Designing a nanobody against Internal virion protein A

A methionine, with its long, flexible, sulfur-bearing side chain, sits among leucines and threonines on a helical surface of Internal virion protein A. This protein is the target for a nanobody (VHH) whose mutants are each built on the best design so far, the template. Every structure and binding effect described here is a model's prediction, presumably a sensible guess but never a measurement.

Target sequence: MITFTDLREAGTEQTLAWLTALSENLRPSDRDEIAATHDLDPLLSLTTSVMLSDMAWIIHADGAPVAVFGCASSGCPGSGLVWMMGTPAMDVRPTALGIARATLPYLRRMHALYPCLWNHIDARNEKSMTWLRWSGFRLLEAHPEHGRERRLFFTFARYDPHV

Starting nanobody: QVQLVESGGGSVQAGGSLRLSCAASGKISGIKFMGWFRQAPGKEREGVAALFTYTDFKYYADSVKGRFTVSLDNAKNTVYLQMNSLKPEDTALYYCAALGPTPSPSSSMGFTMYWGQGTQVTVSA

Modelled complex:
Amino acid sequence: MITFTDLREAGTEQTLAWLTALSENLRPSDRDEIAATHDLDPLLSLTTSVMLSDMAWIIHADGAPVAVFGCASSGCPGSGLVWMMGTPAMDVRPTALGIARATLPYLRRMHALYPCLWNHIDARNEKSMTWLRWSGFRLLEAHPEHGRERRLFFTFARYDPHV
Amino acid sequence: QVQLVESGGGSVQAGGSLRLSCAASGKISGIKFMGWFRQAPGKEREGVAALFTYTDFKYYADSVKGRFTVSLDNAKNTVYLQMNSLKPEDTALYYCAALGPTPSPSSSMGFTMYWGQGTQVTVSA
């Protein structure tokens, strides 16, 4: 059973408990991407991502937190940064299929704020790239020396299909 | 465009207290996050405590919970770190950091990080 909880409506203590659990069991590819990008440890990275986002949700599968995602202003009108991190459980069938189906309405909600949703993804993060392609994101420009570890990242973007 | 200046470091014996200050200046109107990081010799930099300027939420690393308190004086644009019950393992170079309103693109929400120069804290056994 897959459920989505709006973190704008959740209490601070509960939110921190869920983010702590996620940070302790992140997919290796998500953990590696965080380390390649910036100095924030996983818990602080998830916490800042949630707290700075206009919208954020946590996904539970069978009562356990498995993923968190959201969007924030990019600093440019009409575009927003989209992000998602999770545990290995989010990639296991049938949970992965349930998430893929249920996430599309949330992408529409984010597009109501930002006709363009974009970000960069670590080329090593194949699980997330697979999800991006399924969700209608396109991989664009390569950045061979991105982040503090100077690794290959790709820009990805999704346009609101109704614009 | 954001300058961060730390002060308040020094030497203290174990069990003692120190209060660090970080004054922010420049284009600060969009700063939503301010925090403290530390780096001990031979170790990676780690987050210690942080706050978000638009909520009451405060973050603390497990190693400092109950001993350190972060606070903000909005009128002075100054964030403080009150460090009590200090231990030798708290010895490190402490940095103030802020996230600017303009993001640095990354899939994990890489916002522009502004860093201070650091202030040394040394705790003797």

Residues are numbered sequentially along each chain, not by an antibody scheme, and all swaps are in the binder.

The first mutant, S107D in CDR3, is expected to be a weaker binder than the starting design. It trades a small hydroxyl side chain for a negative charge. Neither design can be placed reliably on the target, so no contact explains the difference.

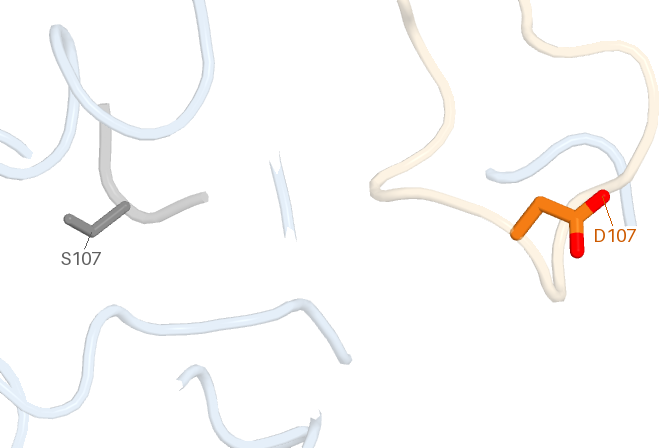
S107D, with the old binder overlaid on the new pose and no target residue near enough to draw; close-ups show old side chains in gray, new ones in orange and target residues in blue. The close-ups each come from a single predicted structure, whose polar contacts are dashed; the discussion ignores those that don't recur across predictions.

F52Y/P101R/F111T also gives a weaker predicted binder. It adds a hydroxyl in CDR2, while CDR3 exchanges a rigid proline for a charged arginine and an aromatic ring for a small threonine. The binding position remains uncertain, and no one swap can be blamed.

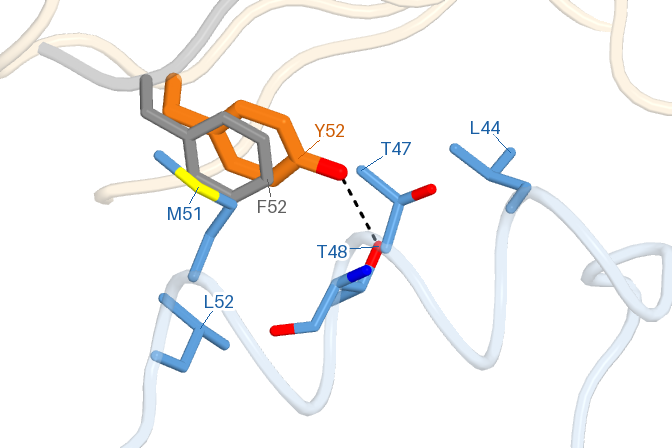
F52Y, shown with target L44, T47, T48, M51 and L52.

With F52H, the prediction is again a weaker binder. Histidine puts a smaller, more polar ring in CDR2, but there is still no dependable interface to interpret.

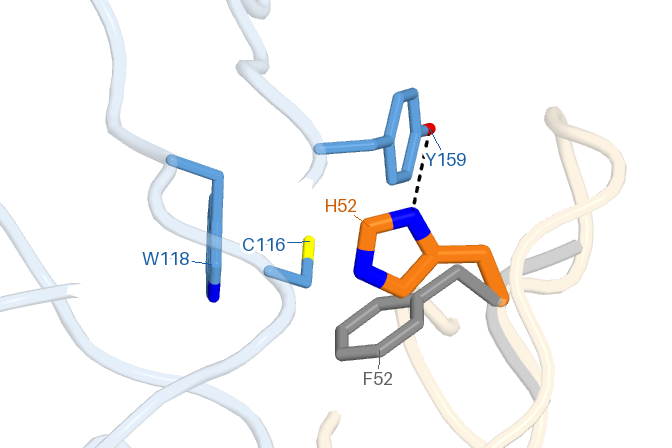
F52H, with the old binder overlaid on the new pose, near target C116, W118 and Y159.

M109G is expected to bind about as well as the start. Removing this CDR3 side chain leaves the placement unresolved, and the starting design remains the template.

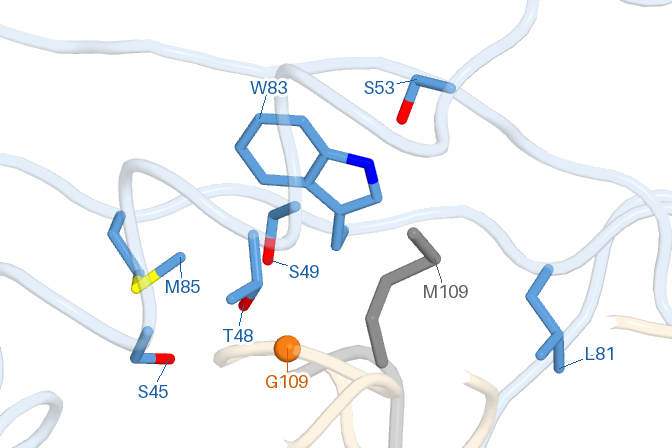
M109G, shown with target residues including T48, S49, L81 and W83.

Y59L/S107A/F111Y comes out as a weaker binder in the prediction. CDR2 loses an aromatic ring, and CDR3 loses one hydroxyl and gains another. Without a trustworthy pose, the cause is unclear.

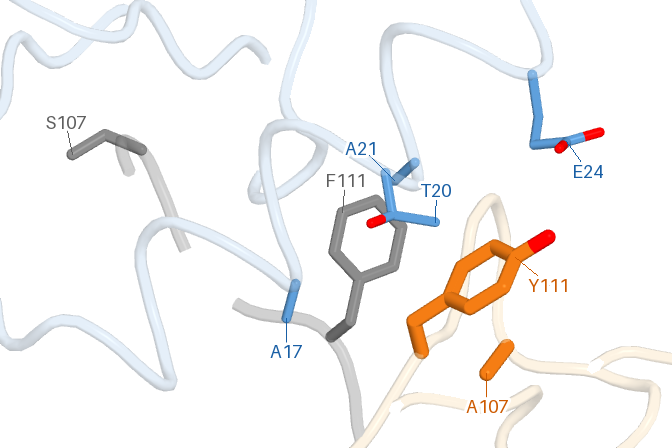
S107A and F111Y, with the old binder overlaid on the new pose, near target A17, T20, A21 and E24.

F52Y on its own is expected to be a stronger binder, and it becomes the template. Where the phenylalanine version had no settled position, the binder's Y52 rests against target T47, T48 and M51 and hydrogen bonds to both the side chain and backbone of T48. Tyrosine plausibly suits this helix by offering a ring to its nonpolar groups and a hydroxyl to its polar ones. The earlier triple containing F52Y therefore seems to have suffered from P101R, F111T or both.

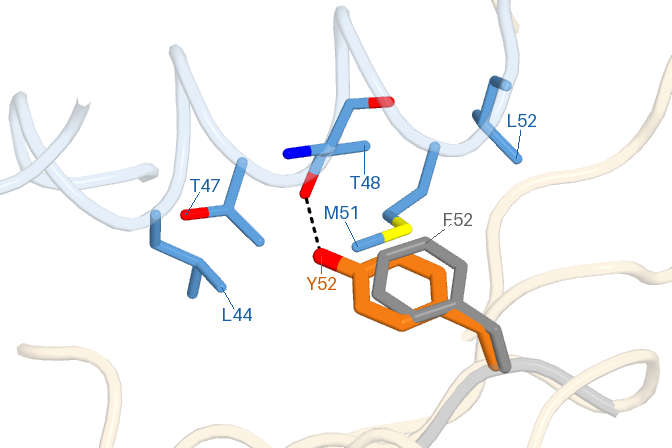
F52Y beside target L44, T47, T48, M51 and L52.

F57L/S107G/F111W is predicted to be a far weaker binder than this template. Beforehand, the binder's F57 in CDR2 lies against target T12, L16, T47 and M51, its S107 grazes N119, H120 and H146, and its F111 meets L52. Afterward, no reliable pose remains. Leucine may cover too little surface, glycine may loosen the loop, or tryptophan may be too large.

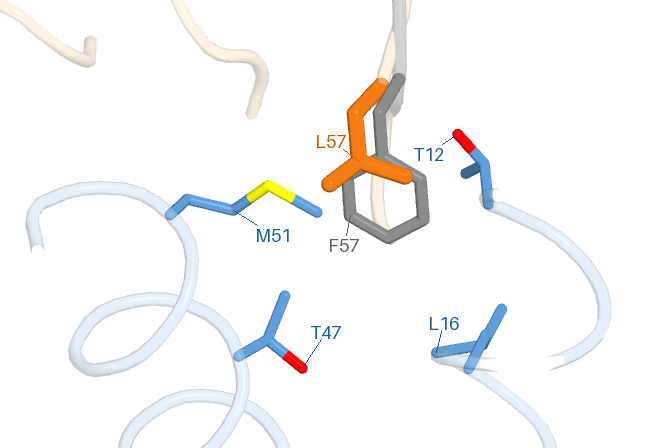
F57L, with the mutant overlaid on the earlier pose, beside target T12, L16, T47 and M51.

L99I, in CDR3, yields a stronger predicted binder and is carried forward. Leucine only brushes target T48 and L52, and isoleucine adds an equally light touch on L40. More happens further along the loop, where the binder's S106 and the backbone of S107 gain hydrogen bonds to target E33, and S106 settles against T37. Isoleucine branches closer to the backbone, so it may act by repositioning CDR3.

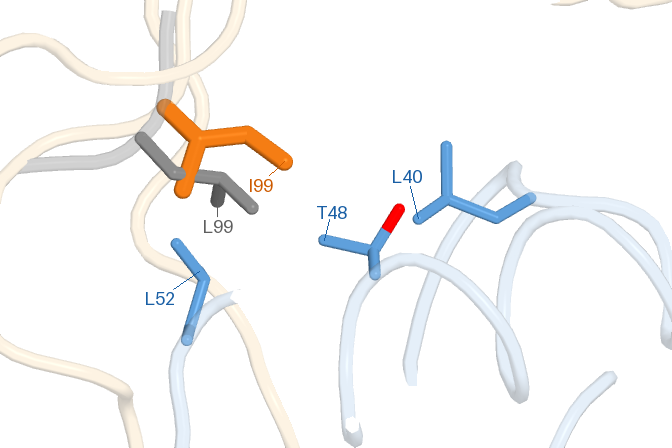
L99I beside target L40, T48 and L52.

For Y59F/S107F/M109I, a much weaker binder is expected. In the template, Y59 leans on target L43 and L44. The binder's S107 hydrogen bonds to target E33 and the backbones of M84 and H120, while its M109 contacts S49 and W83 and makes a backbone hydrogen bond to H38. The mutant cannot be placed with confidence. A bulky ring in the serine's polar niche is a reasonable suspect, though that swap is not isolated.

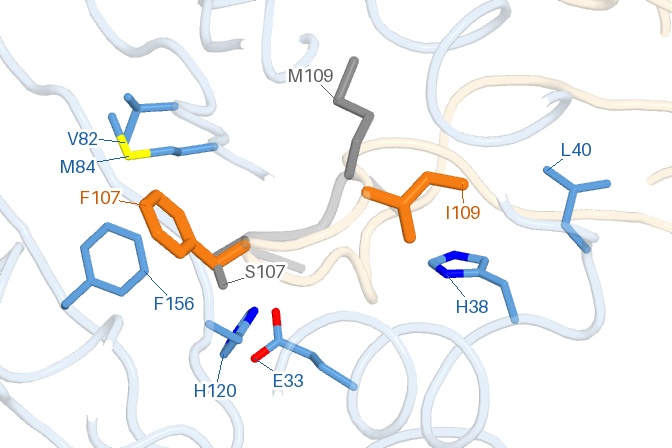
S107F and M109I among target residues including E33, H38, M84 and H120.

F111Y alone is also expected to be a far weaker binder. The template's F111 nestles among target H38, L40, T48, S49 and L52, and with one added hydroxyl the pose becomes uncertain. The same chemical change was favored at binder position 52, but here the hydroxyl may lack room or a suitable partner.

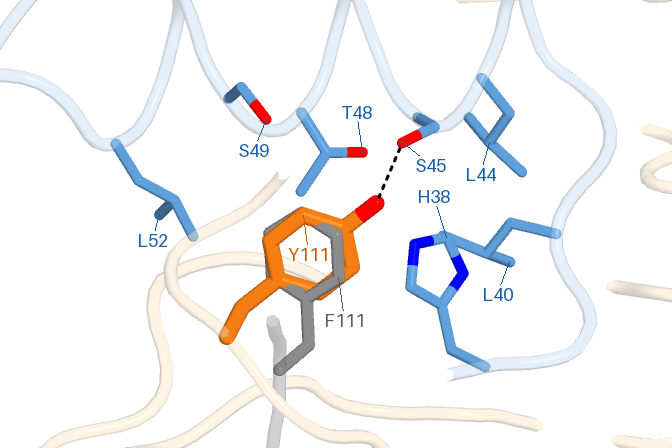
F111Y among target residues including H38, L40, T48, S49 and L52.

Y54R/T55N/T112E is modelled as a stronger binder and becomes the template. In CDR2, Y54 and T55 both lay against target M51, with Y54 hydrogen bonding to its backbone. Now R54 only skims target L52 and D54, N55 skims M51, and the binder's Y52 loses its bond to the T48 backbone. Position 112 in CDR3 has no steady contact before or after. Attraction between the arginine and target D54 may help, but these thinner contacts do not account for the gain.

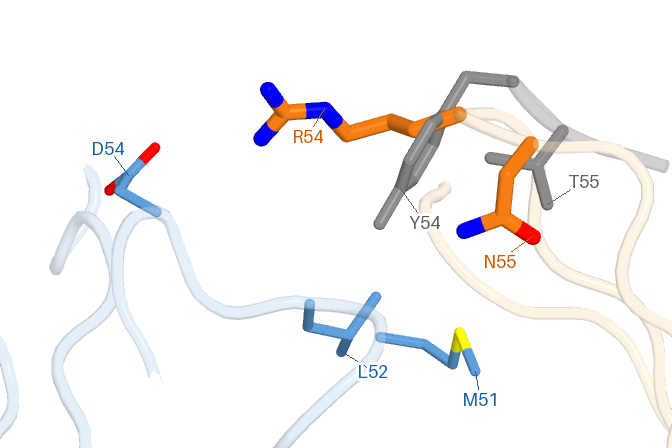
Y54R and T55N, with the old binder overlaid on the new pose, beside target M51, L52 and D54.

P103D is expected to make a far weaker binder. The CDR3 proline lightly touches target S74, whereas the aspartate finds no lasting partner. Elsewhere, the binder's R54 gains contact with target L52, and its P105 with L81 and H120, so the contacts do not explain the drop. In this template, losing proline's rigidity or adding a charge may be costly.

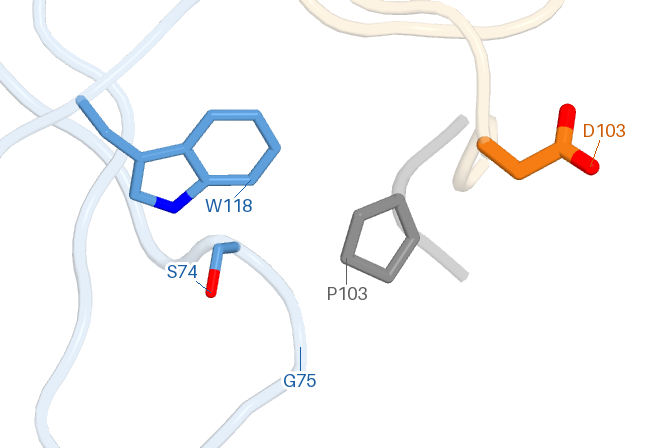
P103D, shown with target S74, G75 and W118.

K32L, in CDR1, likewise gives a much weaker predicted binder. Both lysine and leucine press against target L52. Although the binder's F33 and P105 gain contacts, its framework F37 comes away from target L40 and L44, and its Y52 loses the hydrogen bond to T48. The branched leucine may disturb how the whole nanobody sits.

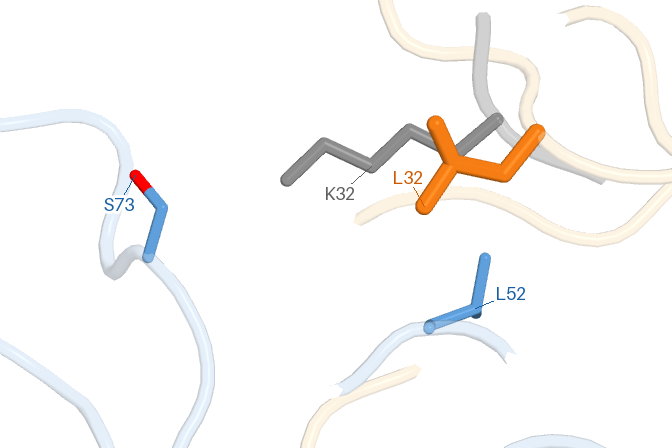
K32L beside target L52 and S73.

I99L/P103D/G110E is expected to be a stronger binder, and it becomes the template. Position 99 returns to leucine, exchanging firm contact with target L52 for light touches on H38, T48 and L52. D103 again lacks a steady partner, while E110 lies against target W118, where glycine made no stable contact.

The pose also shifts. The binder's R54 now meets target L52, its N55 hydrogen bonds to the M51 backbone, and its Y59 reaches T47, while P105 lets go of target H120 and H146 and M109 leaves S49. It is tempting to credit G110E, since the other two changes run against earlier results, but it is never tested alone. A swap's effect can depend on the swaps that accompany it.

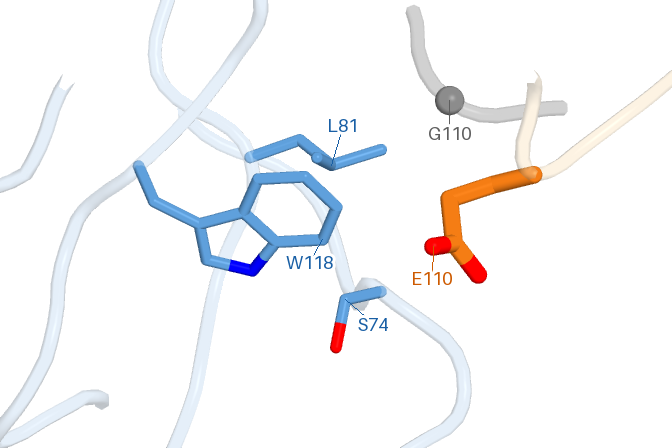
G110E, shown with target S74, L81 and W118.

With S108P, a far weaker binder is predicted. The template's S108 sits against target H143 and hydrogen bonds to H146, while the mutant has no dependable placement. Proline lacks both a hydroxyl and a backbone NH and restricts the loop's shape, any of which could matter.

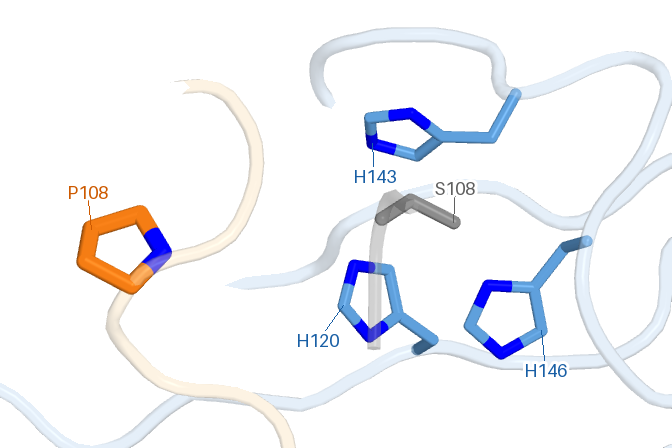
S108P, with the mutant overlaid on the earlier pose, beside target H120, H143 and H146.

F57Y is expected to be a much weaker binder too. The template's F57 fits against target T12, T47 and M51, and with tyrosine the model no longer settles on a pose. Leucine here was also part of a poorly rated mutant, which is consistent with a patch that prefers a plain aromatic ring.

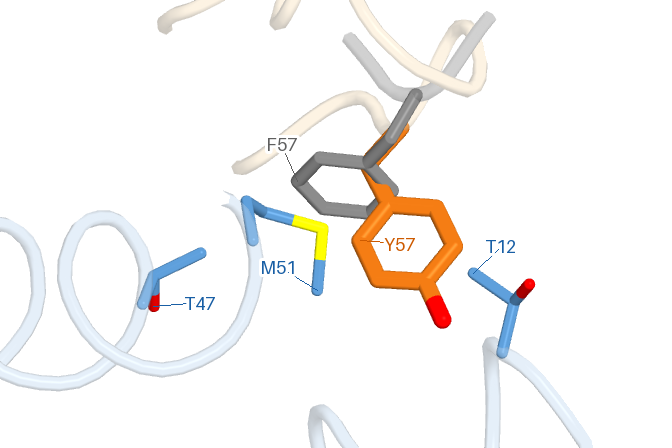
F57Y beside target T12, T47 and M51.

The best design overall is the template produced by I99L/P103D/G110E. It differs from the start by F52Y/Y54R/T55N/P103D/G110E/T112E, has a confidently modelled interface, and is expected to be a far stronger binder.

Final nanobody: QVQLVESGGGSVQAGGSLRLSCAASGKISGIKFMGWFRQAPGKEREGVAALYTRNDFKYYADSVKGRFTVSLDNAKNTVYLQMNSLKPEDTALYYCAALGPTDSPSSSMEFEMYWGQGTQVTVSA

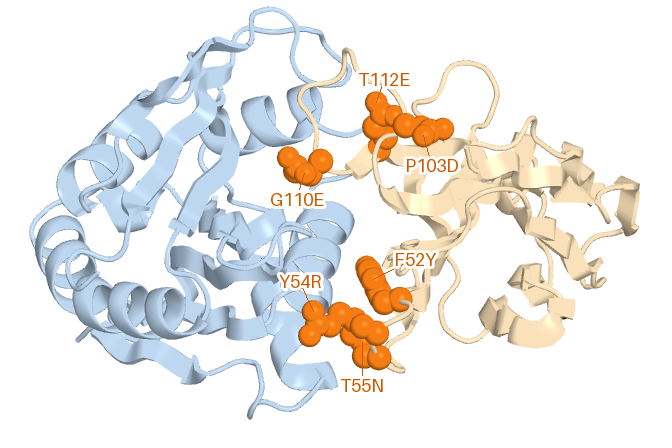
The whole final complex, with the target in pale blue, the binder in pale orange and side chains that differ from the start as orange spheres.

The predictions favor a binder that covers the target's helical surface from L43 to L52 with aromatic rings. The clearest single gain is tyrosine at binder position 52, hydrogen bonded to target T48, with F33, F57 and Y59 alongside and K32 against target L52. At the edge, polar side chains fit: R54 forms a salt bridge with target D54, and N55 bonds to the M51 backbone. The framework takes part too, with F37 on target L40 and L44, R45 and W115 at D39, and the G47 backbone bonded to D41. In CDR3, the favored design sets a small serine at 108 against target H143 and H146, M109 against T37 and H38, E110 against W118 and M113 against L40.

The predictions argue against adding a hydroxyl to the binder's F57 or F111, placing proline at 108 or leucine at 32, and introducing aspartate at 103 without its companion swaps.